# A minibinder against malonate decarboxylase subunit beta

The target is the beta subunit of biotin-independent malonate decarboxylase from Pseudomonadota: MSSHSFYEADARERIHGLLDKGSFAEFVGPARRIISPHLAQLDQPGAFDDGIVVGAGRLKGRDVLIAAQQGQFMGGGVGEVHGAKLTGLLERAVAVRPDAVLLLLDSGGVRLHEANAGLIAISEIMRAVLATRAAGIPVYALIGSGNGAFGGMGIVARCCTAVVMSEEGRLS

The starting design is a minibinder of 63 residues: MKEFIKKNPVLDFGLDLILKLAKRYPEPVKMTHPDPATIYLAPDGIVYVTTKKGVSTIDVSDD

The predicted pose of the binder on its target:
């Protein structure tokens, strides 16, 4: 009996279920204050997080930086603000040197309305992942369930130090 | 085998990550590391560590 499959959890539920209780501190930065103008024009509720939650916390007492994509928001599509938050987290990791960076992926690829910006974002995320690893900081990609057709995010996952994925739980 | 994992920071953190996922979620999980080992937490609660030398187990149910 499970009421909270990783497959069905939203981004903040995944973070709180994974990190040590009470340890998560969400980053509030300039990127969070900028909502994509495309979303406003589509009469969709603007999310301050642009479909991705980033912050710091602990996992069994170890310091981590964590990002969690919200697959329910525009299919987890990567746009300009979304990608900048992920790249910014990884750049912060090089500066503060956590024990690990956790990327909780849940994305169908680049956002249709921001296709060029999304492709550039994928390229920048890949560079940031490799730079973080080169600094000696492991990057873990967590892929919740199924094959989540990630497009460029699948390539990002392959750039990570290790990939953690469910094998059988996706057949709910 | 626990000593092997503790001496490899990627595997040591990865095991903790897998165990935190297993405590919260019912799905079995598997971590692939590029080179040294695959760690798989099976539905029976036993951790299987696969290296080039073979498969070993770790019983983590004694917490």
């Amino acid at each position: 009996m499970s009421s909270h499959s990783f497959y069905e959890a939203d981004a903040r539920e995944r973070i709180h279920g994974l990190l040590d209780k009470g340890s998560f501190a969400e980053f509030v930065g300039p990127a969070r204050r900028i909502i994509s103008p495309h979303l406003a024009q589509l009469d969709q509720p603007g999310a301050f997080d642009d479909g991705i939650v980033v912050g710091a916390g602990r996992l069994k007492g170890r310091d981590v930086l964590i990002a969690a994509q919200q697959g329910q928001f525009m299919g987890g599509g990567v746009g300009e603000v979304h990608g900048a938050k992920l790249t910014g987290l990884l750049e912060r990791a090089v500066a503060v040197r956590p024990d690990a960076v956790l990327l909780l992926l849940d994305s169908g690829g680049v956002r249709l309305h921001e296709a060029n910006a999304g492709l550039i974002a994928i390229s920048e995320i890949m560079r940031a992942v490799l730079a973080t690893r080169a600094a000696g900081i492991p990057v873990y990609a967590l892929i919740g369930s199924g094959n989540g057709a990630f497009g460029g995010m699948g390539i990002v996952a392959r750039c990570c130090t290790a990939v953690v994925m469910s094998e059988e739980g996706r057949l709910s | 085998m626990k000593e092997f994992i503790k001496k490899n920071p990627v595997l040591d953190f990865g095991l903790d990550l897998i165990l935190k996922l297993a405590k919260r979620y019912p799905e079995p999980v598997k971590m692939t590391h590029p080179d040294p080992a695959t760690i798989y937490l099976a539905p029976d609660g036993i951790v299987y560590v696969t290296t080039k030398k073979g498969v070993s187990t770790i019983d983590v149910s004694d917490d």

All structures here are computer models, and the binding outcomes are predicted from them, not measured.

The binder's second helix lays Phe13, Leu17 and Leu21 across a hydrophobic surface that includes target Leu18, Tyr140 and Leu142, bordered by the target's charged Asp20, Lys60 and Arg62. A binder loop then passes target Ser5 and Phe6, and the binder's first strand pairs with the backbone of target Val163 and Met165.

Each design is made from the template, meaning the best design so far. Swaps always refer to binder residues.

## The first strand and its neighbors

When Pro34Thr and Leu41Tyr are introduced into the starting design, predicted binding improves greatly. Binder Pro34 rests against target Thr161, whereas Thr34 meets target Ala162, and binder His33 gains contact with target Val163. Removing proline may let the end of the strand settle against its partner. Binder position 41 has no steady target contact before or after, but the two effects cannot be separated. Both swaps enter the template.

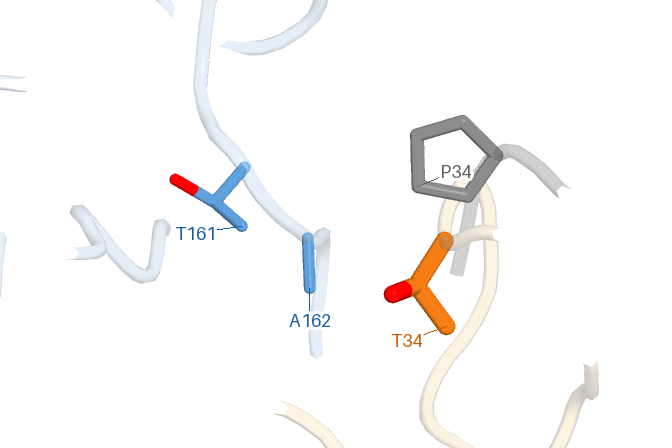
Pro34Thr beside target Thr161 and Ala162, with the old side chain gray, the new one orange and target residues blue. Only one of the repeated predictions is pictured each time, with dashes for its possible hydrogen bonds; only those that persist from model to model count as bonds in the text.

Put simply, Arg24Lys with Met31Val is predicted to make the binder stick far less tightly. In the template, Arg24 lies against target Gly17, and Met31 reaches target Tyr140, Ala162 and Val164. The variant cannot be placed reliably, so its contacts are unknown, although valine plausibly lacks methionine's reach. Neither swap is kept.

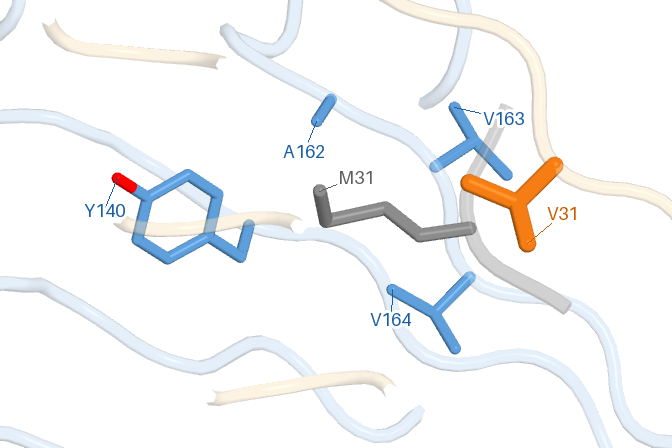
Met31Val with target Tyr140, Ala162, Val163 and Val164.

With Pro26Asn, Glu27Gln and His33Leu in place, the modeled binder engages the target less well than the template does. Binder position 26 loses its light touch on target His4 and Ser5. Binder Glu27 hydrogen-bonds to target Ser5 and the Phe6 backbone, but Gln27 turns to target Ser166, Glu167 and Glu168. Binder Leu33 gives up histidine's contact with target Val163. Any of these changes could contribute, and the template stands.

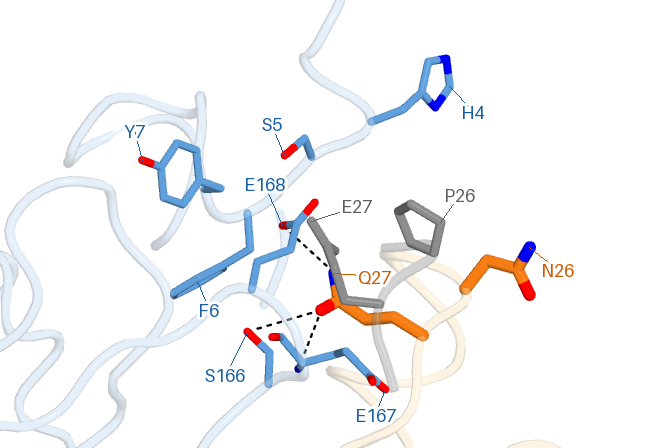
Glu27Gln and Pro26Asn among target His4 to Tyr7 and Ser166 to Glu168.

## The helix and the strand beside it

When Gly14Asp and Leu21Glu are introduced, predicted binding is greatly weakened. The template's Gly14 grazes target Tyr140, while its Leu21 nestles among target Phe6, Leu18 and Leu142. No dependable complex emerges for the variant. A likely reason is the cost of stripping water from carboxylates to set them against a nonpolar surface. Both swaps are dropped.

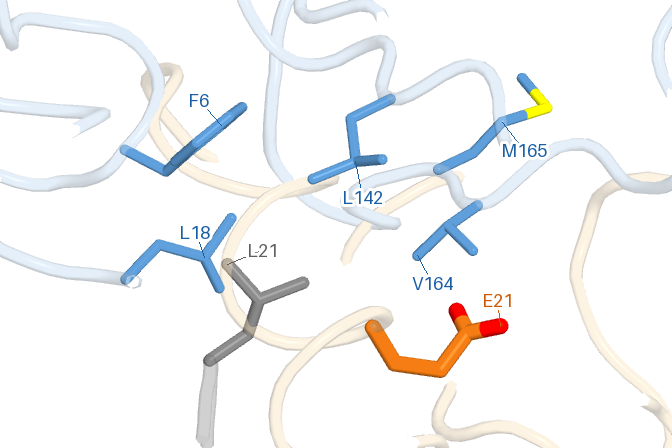
Leu21Glu, laid onto the template's pose, near target Phe6, Leu18 and Leu142.

Arg24Lys alone is expected to make the binder stick less tightly. Arginine and lysine both carry a positive charge and both lie against target Gly17, so the contacts do not explain the difference. The template keeps Arg24.

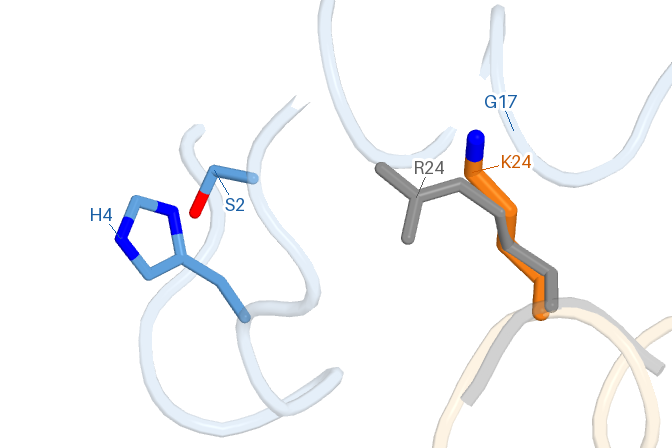
Arg24Lys near target Ser2, His4 and Gly17.

With Met31Ala and Ile58Leu in place, predicted engagement is worse than the template's. Binder Met31 fits against target Tyr140, Ala162 and Val164, whereas Ala31 only brushes target Val163 and Val164. Binder position 58 makes no steady target contact in either form. Lost hydrophobic packing from the methionine is the likelier cause, though it is not isolated, and both swaps are discarded.

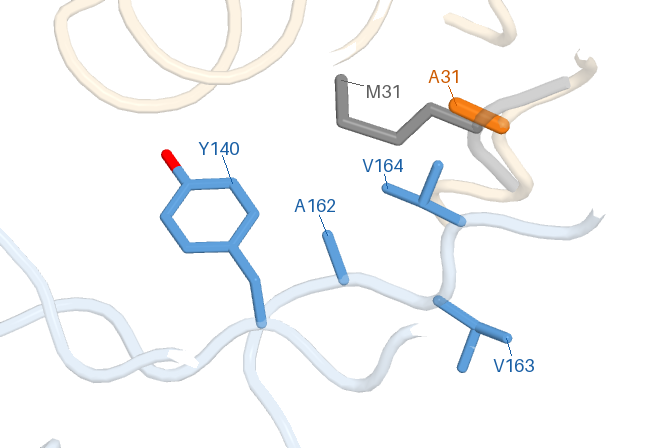
Met31Ala with target Tyr140 and Ala162 to Val164.

When Gly14Ala, His33Phe and Pro43Lys are introduced, computed binding improves greatly. Binder Phe33 leans on target Ala162, where histidine meets target Val163. Binder Ala14, like glycine, only grazes target Tyr140, and binder position 43 still has no steady target contact. Elsewhere, binder Arg24 and Glu27 gain hydrogen bonds to the backbone of target Ser3 and Tyr7, respectively. Alanine may steady the helix, and phenylalanine may suit its nonpolar neighbor, but the credit belongs to the group. All three swaps enter the template.

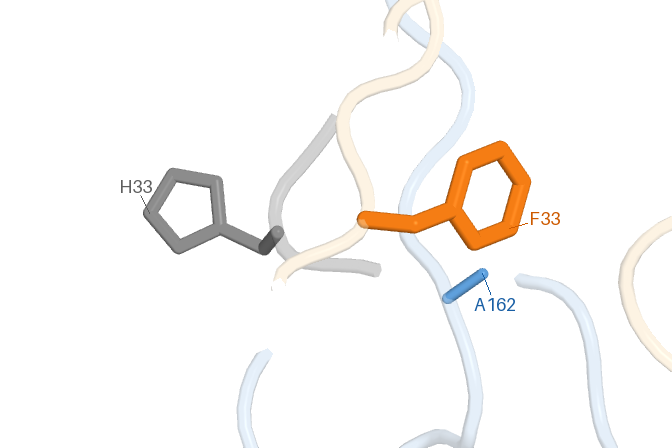
His33Phe beside target Ala162, with the old binder laid onto the new pose.

Put simply, Val29Trp is predicted to make the binder stick more tightly. Valine on the binder's first strand scarcely reaches target Val164, Met165 and Ser166. The broad indole ring settles against these and extends to target Phe6 and Gly144, while binder Leu21 gains contact with target Val164. Since the swap comes alone, the gain is its own, probably from covering surface that valine leaves open. Trp29 joins the template.

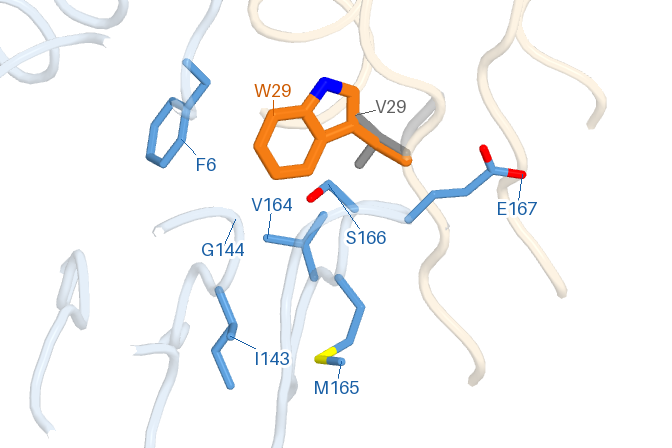
Val29Trp among target Phe6, Gly144 and Val164 to Glu167.

## The loop and the hydrophobic face

With Pro26Asn and Glu27Gln in place, the target is predicted to be engaged less well. Binder Pro26 rests on target His4 and Ser5, while asparagine finds no lasting partner. Binder Glu27 hydrogen-bonds to the backbone of target Phe6 and Tyr7, while Gln27 bonds to target Glu168 instead. The loop appears to loosen its hold on the target's N-terminal segment, and the template is unchanged.

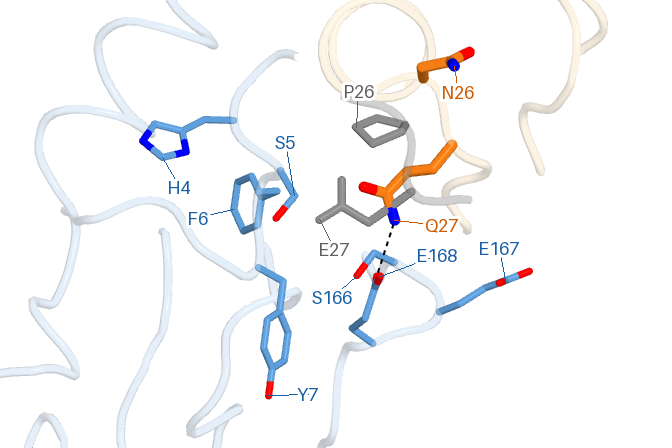
Glu27Gln and Pro26Asn with target His4 to Tyr7 and Ser166 to Glu168.

When Phe13Leu and Lys30Thr are introduced, predicted binding falls sharply. Binder Phe13 sits among target Arg62, Val64, Ala100, Leu102 and Tyr140. Leucine loses target Val64 and Leu102 and picks up target Asp99. Binder Thr30 preserves lysine's backbone hydrogen bond with target Met165. Poorer filling of the phenylalanine pocket is therefore the more visible explanation, though threonine may contribute. Neither swap is retained.

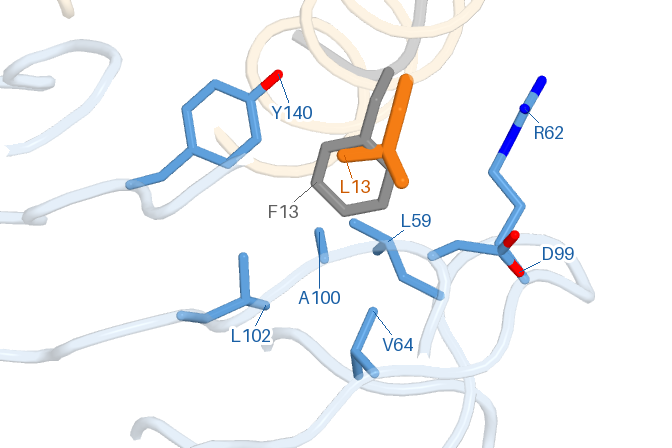
Phe13Leu among target Arg62, Val64, Asp99, Ala100, Leu102 and Tyr140.

Pro26Asn on its own is expected to make the binder stick far less tightly. Its contacts with target His4 and Ser5 disappear, and farther away binder Lys20 loses its salt bridge to target Asp20. Proline restricts the backbone, so it may hold the loop in a shape that also positions the helix. The penalty is larger than when Glu27Gln accompanies this swap, a reminder that effects need not add. The template keeps Pro26.

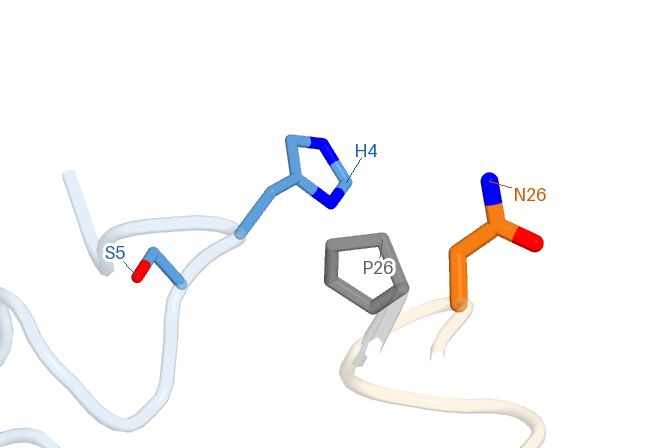
Pro26Asn beside target His4 and Ser5.

With Arg24Lys, Glu27Gln and Met31Val in place, modeled engagement is worse than the template's. Binder Lys24 lacks arginine's hydrogen bond to the target His4 backbone. Binder Gln27 keeps the bond to target Phe6 but trades target Tyr7 for Gly144 and Ser166. Binder Val31 touches target Val164 without reaching Tyr140. The earlier Arg24Lys and Met31Val pair costs more, so context seems to matter. These swaps are also set aside.

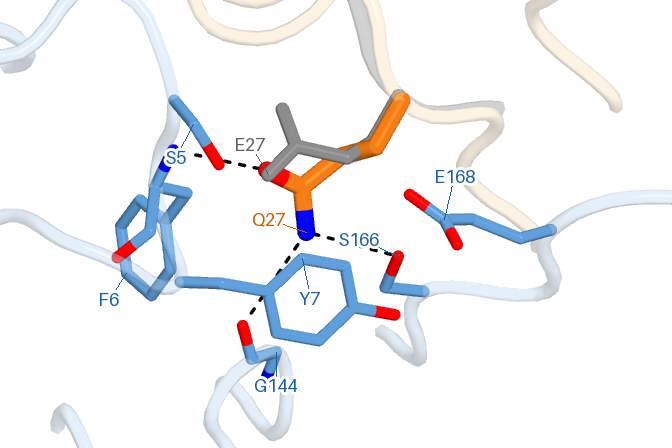
Glu27Gln with target Ser5 to Tyr7, Gly144, Ser166 and Glu168.

## The helix and the charged rim

When Lys20Glu, Leu21Val and Trp29Tyr are introduced, computed binding is greatly weakened. Binder Lys20 forms a salt bridge with target Asp20 and a hydrogen bond to the target Leu18 backbone. Glutamate, with the opposite charge, makes neither and lies against target Leu59 and Lys60. Binder Val21 only skims target Leu18 and Leu142, where leucine fits closely, and binder Tyr29 loses tryptophan's contacts with target Phe6, Gly144 and Met165. Charge reversal and reduced bulk probably both matter, and the template stays.

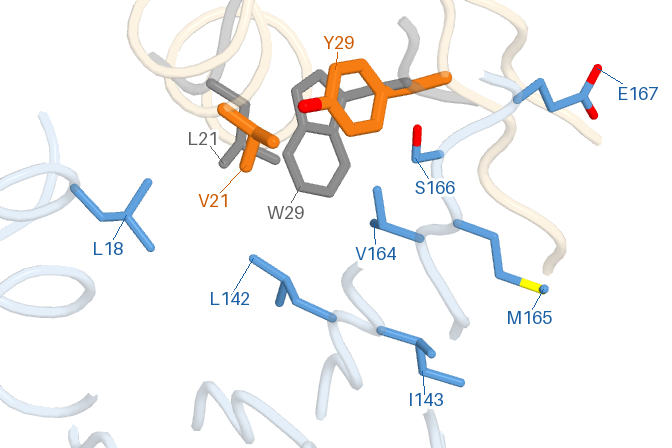
Trp29Tyr and Leu21Val near target Leu18, Leu142 and Val164 to Glu167.

Put simply, Asp16Gln, Lys20Met and Lys30Phe together loosen the binder's predicted grip. The neutral replacements remove the salt bridges from binder Asp16 to target Arg62 and from binder Lys20 to target Asp20, and both sit against target Lys60. Binder Leu17 also leaves target Leu18, Tyr140 and Leu142. Binder Gln16 gains a hydrogen bond to target Lys60, and binder Phe30 adds packing to its backbone bond with target Met165, but these apparently do not compensate. None of the swaps is carried forward.

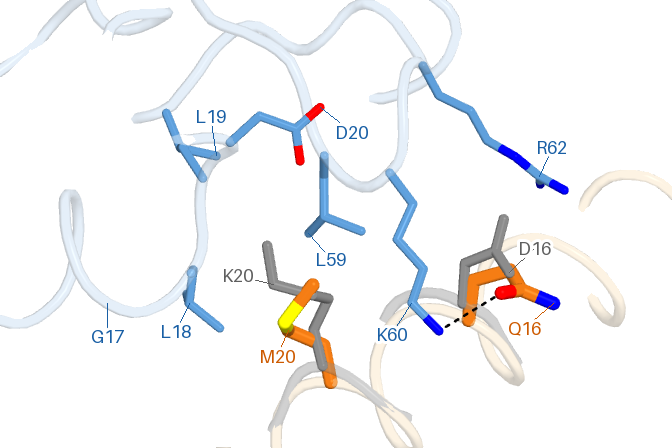
Lys20Met and Asp16Gln near target Leu18, Asp20, Lys60 and Arg62.

With Ala14Ser, Leu17Pro and Lys20Glu in place, the target is predicted to be engaged far worse. The variant has no trustworthy placement, so only the old contacts can guide interpretation. Binder Leu17 lies among target Leu18, Tyr140 and Leu142, and proline, which lacks a backbone amide hydrogen, probably disrupts the helix there. Binder Glu20 would face the like charge of target Asp20, and binder Ser14 would bring a polar group near target Tyr140. The template is retained.

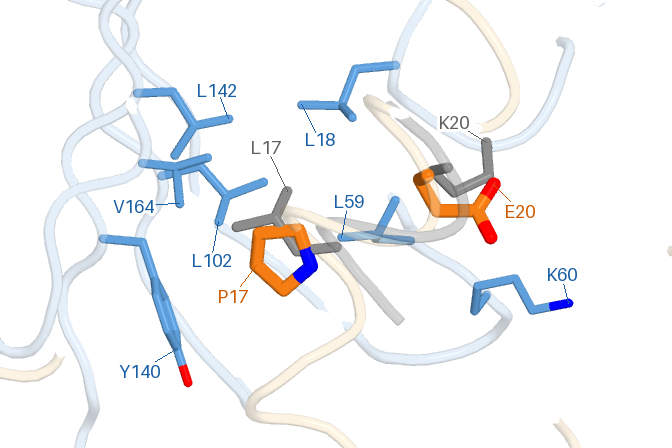
Leu17Pro and Lys20Glu with target Leu18, Leu59, Lys60, Tyr140 and Leu142.

## Where the loop meets the strand

When Glu27Gln and Met31Val are introduced, predicted binding is weakened. Binder Gln27 still bonds to the target Phe6 backbone and gains target Ser166, but loses target Ser5 and Tyr7. Binder Val31 again keeps target Val164 and misses Tyr140. A carboxylate may suit the target's backbone amides better than glutamine does, and methionine offers more reach than valine, although neither swap is tested alone. Both are dropped.

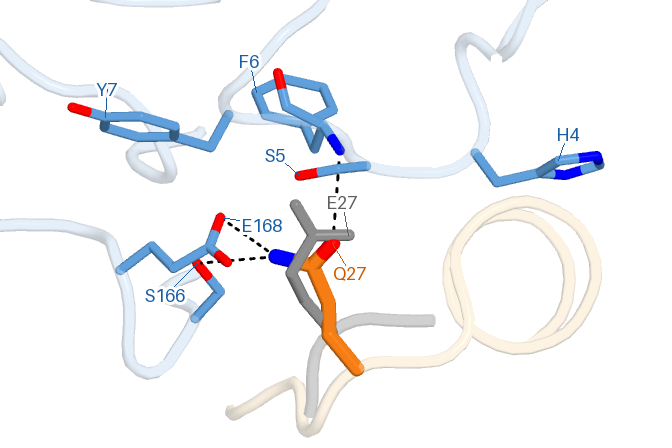
Glu27Gln with target His4 to Tyr7, Ser166 and Glu168.

## The whole interface

The best design carries Gly14Ala, Val29Trp, His33Phe, Pro34Thr, Leu41Tyr and Pro43Lys. It is predicted to bind far better than the starting design, and its interface is modeled with confidence.

Its sequence is: MKEFIKKNPVLDFALDLILKLAKRYPEPWKMTFTDPATIYYAKDGIVYVTTKKGVSTIDVSDD

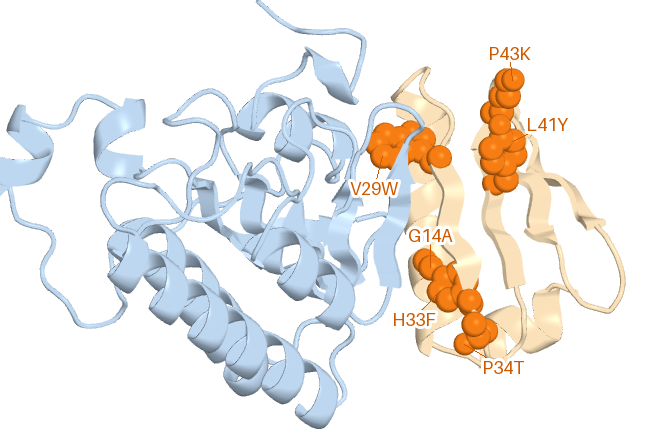
The final complex, with the target pale blue, the binder pale orange and side chains that differ from the start as orange spheres.

The predictions favor a binder helix with large hydrophobic side chains, Phe13, Leu17 and Leu21, covering the surface around target Leu18, Tyr140 and Leu142. At the rim they favor complementary charges, with binder Asp12 and Asp16 facing target Arg62 and binder Lys20 facing target Asp20. Near the target's N-terminus they prefer binder Arg24 and Pro26, each supported by a lone swap, and probably Glu27.

Along the binder strand, the predictions favor backbone pairing with target Met165, a broad aromatic Trp29 and a long, flexible Met31. Binder Ala14, Phe33, Thr34, Tyr41 and Lys43 are supported only as members of groups. The models argue against putting acids or proline on the helix's hydrophobic face, shrinking the side chains that cover the target's nonpolar surface, and neutralizing or reversing the charges at the rim.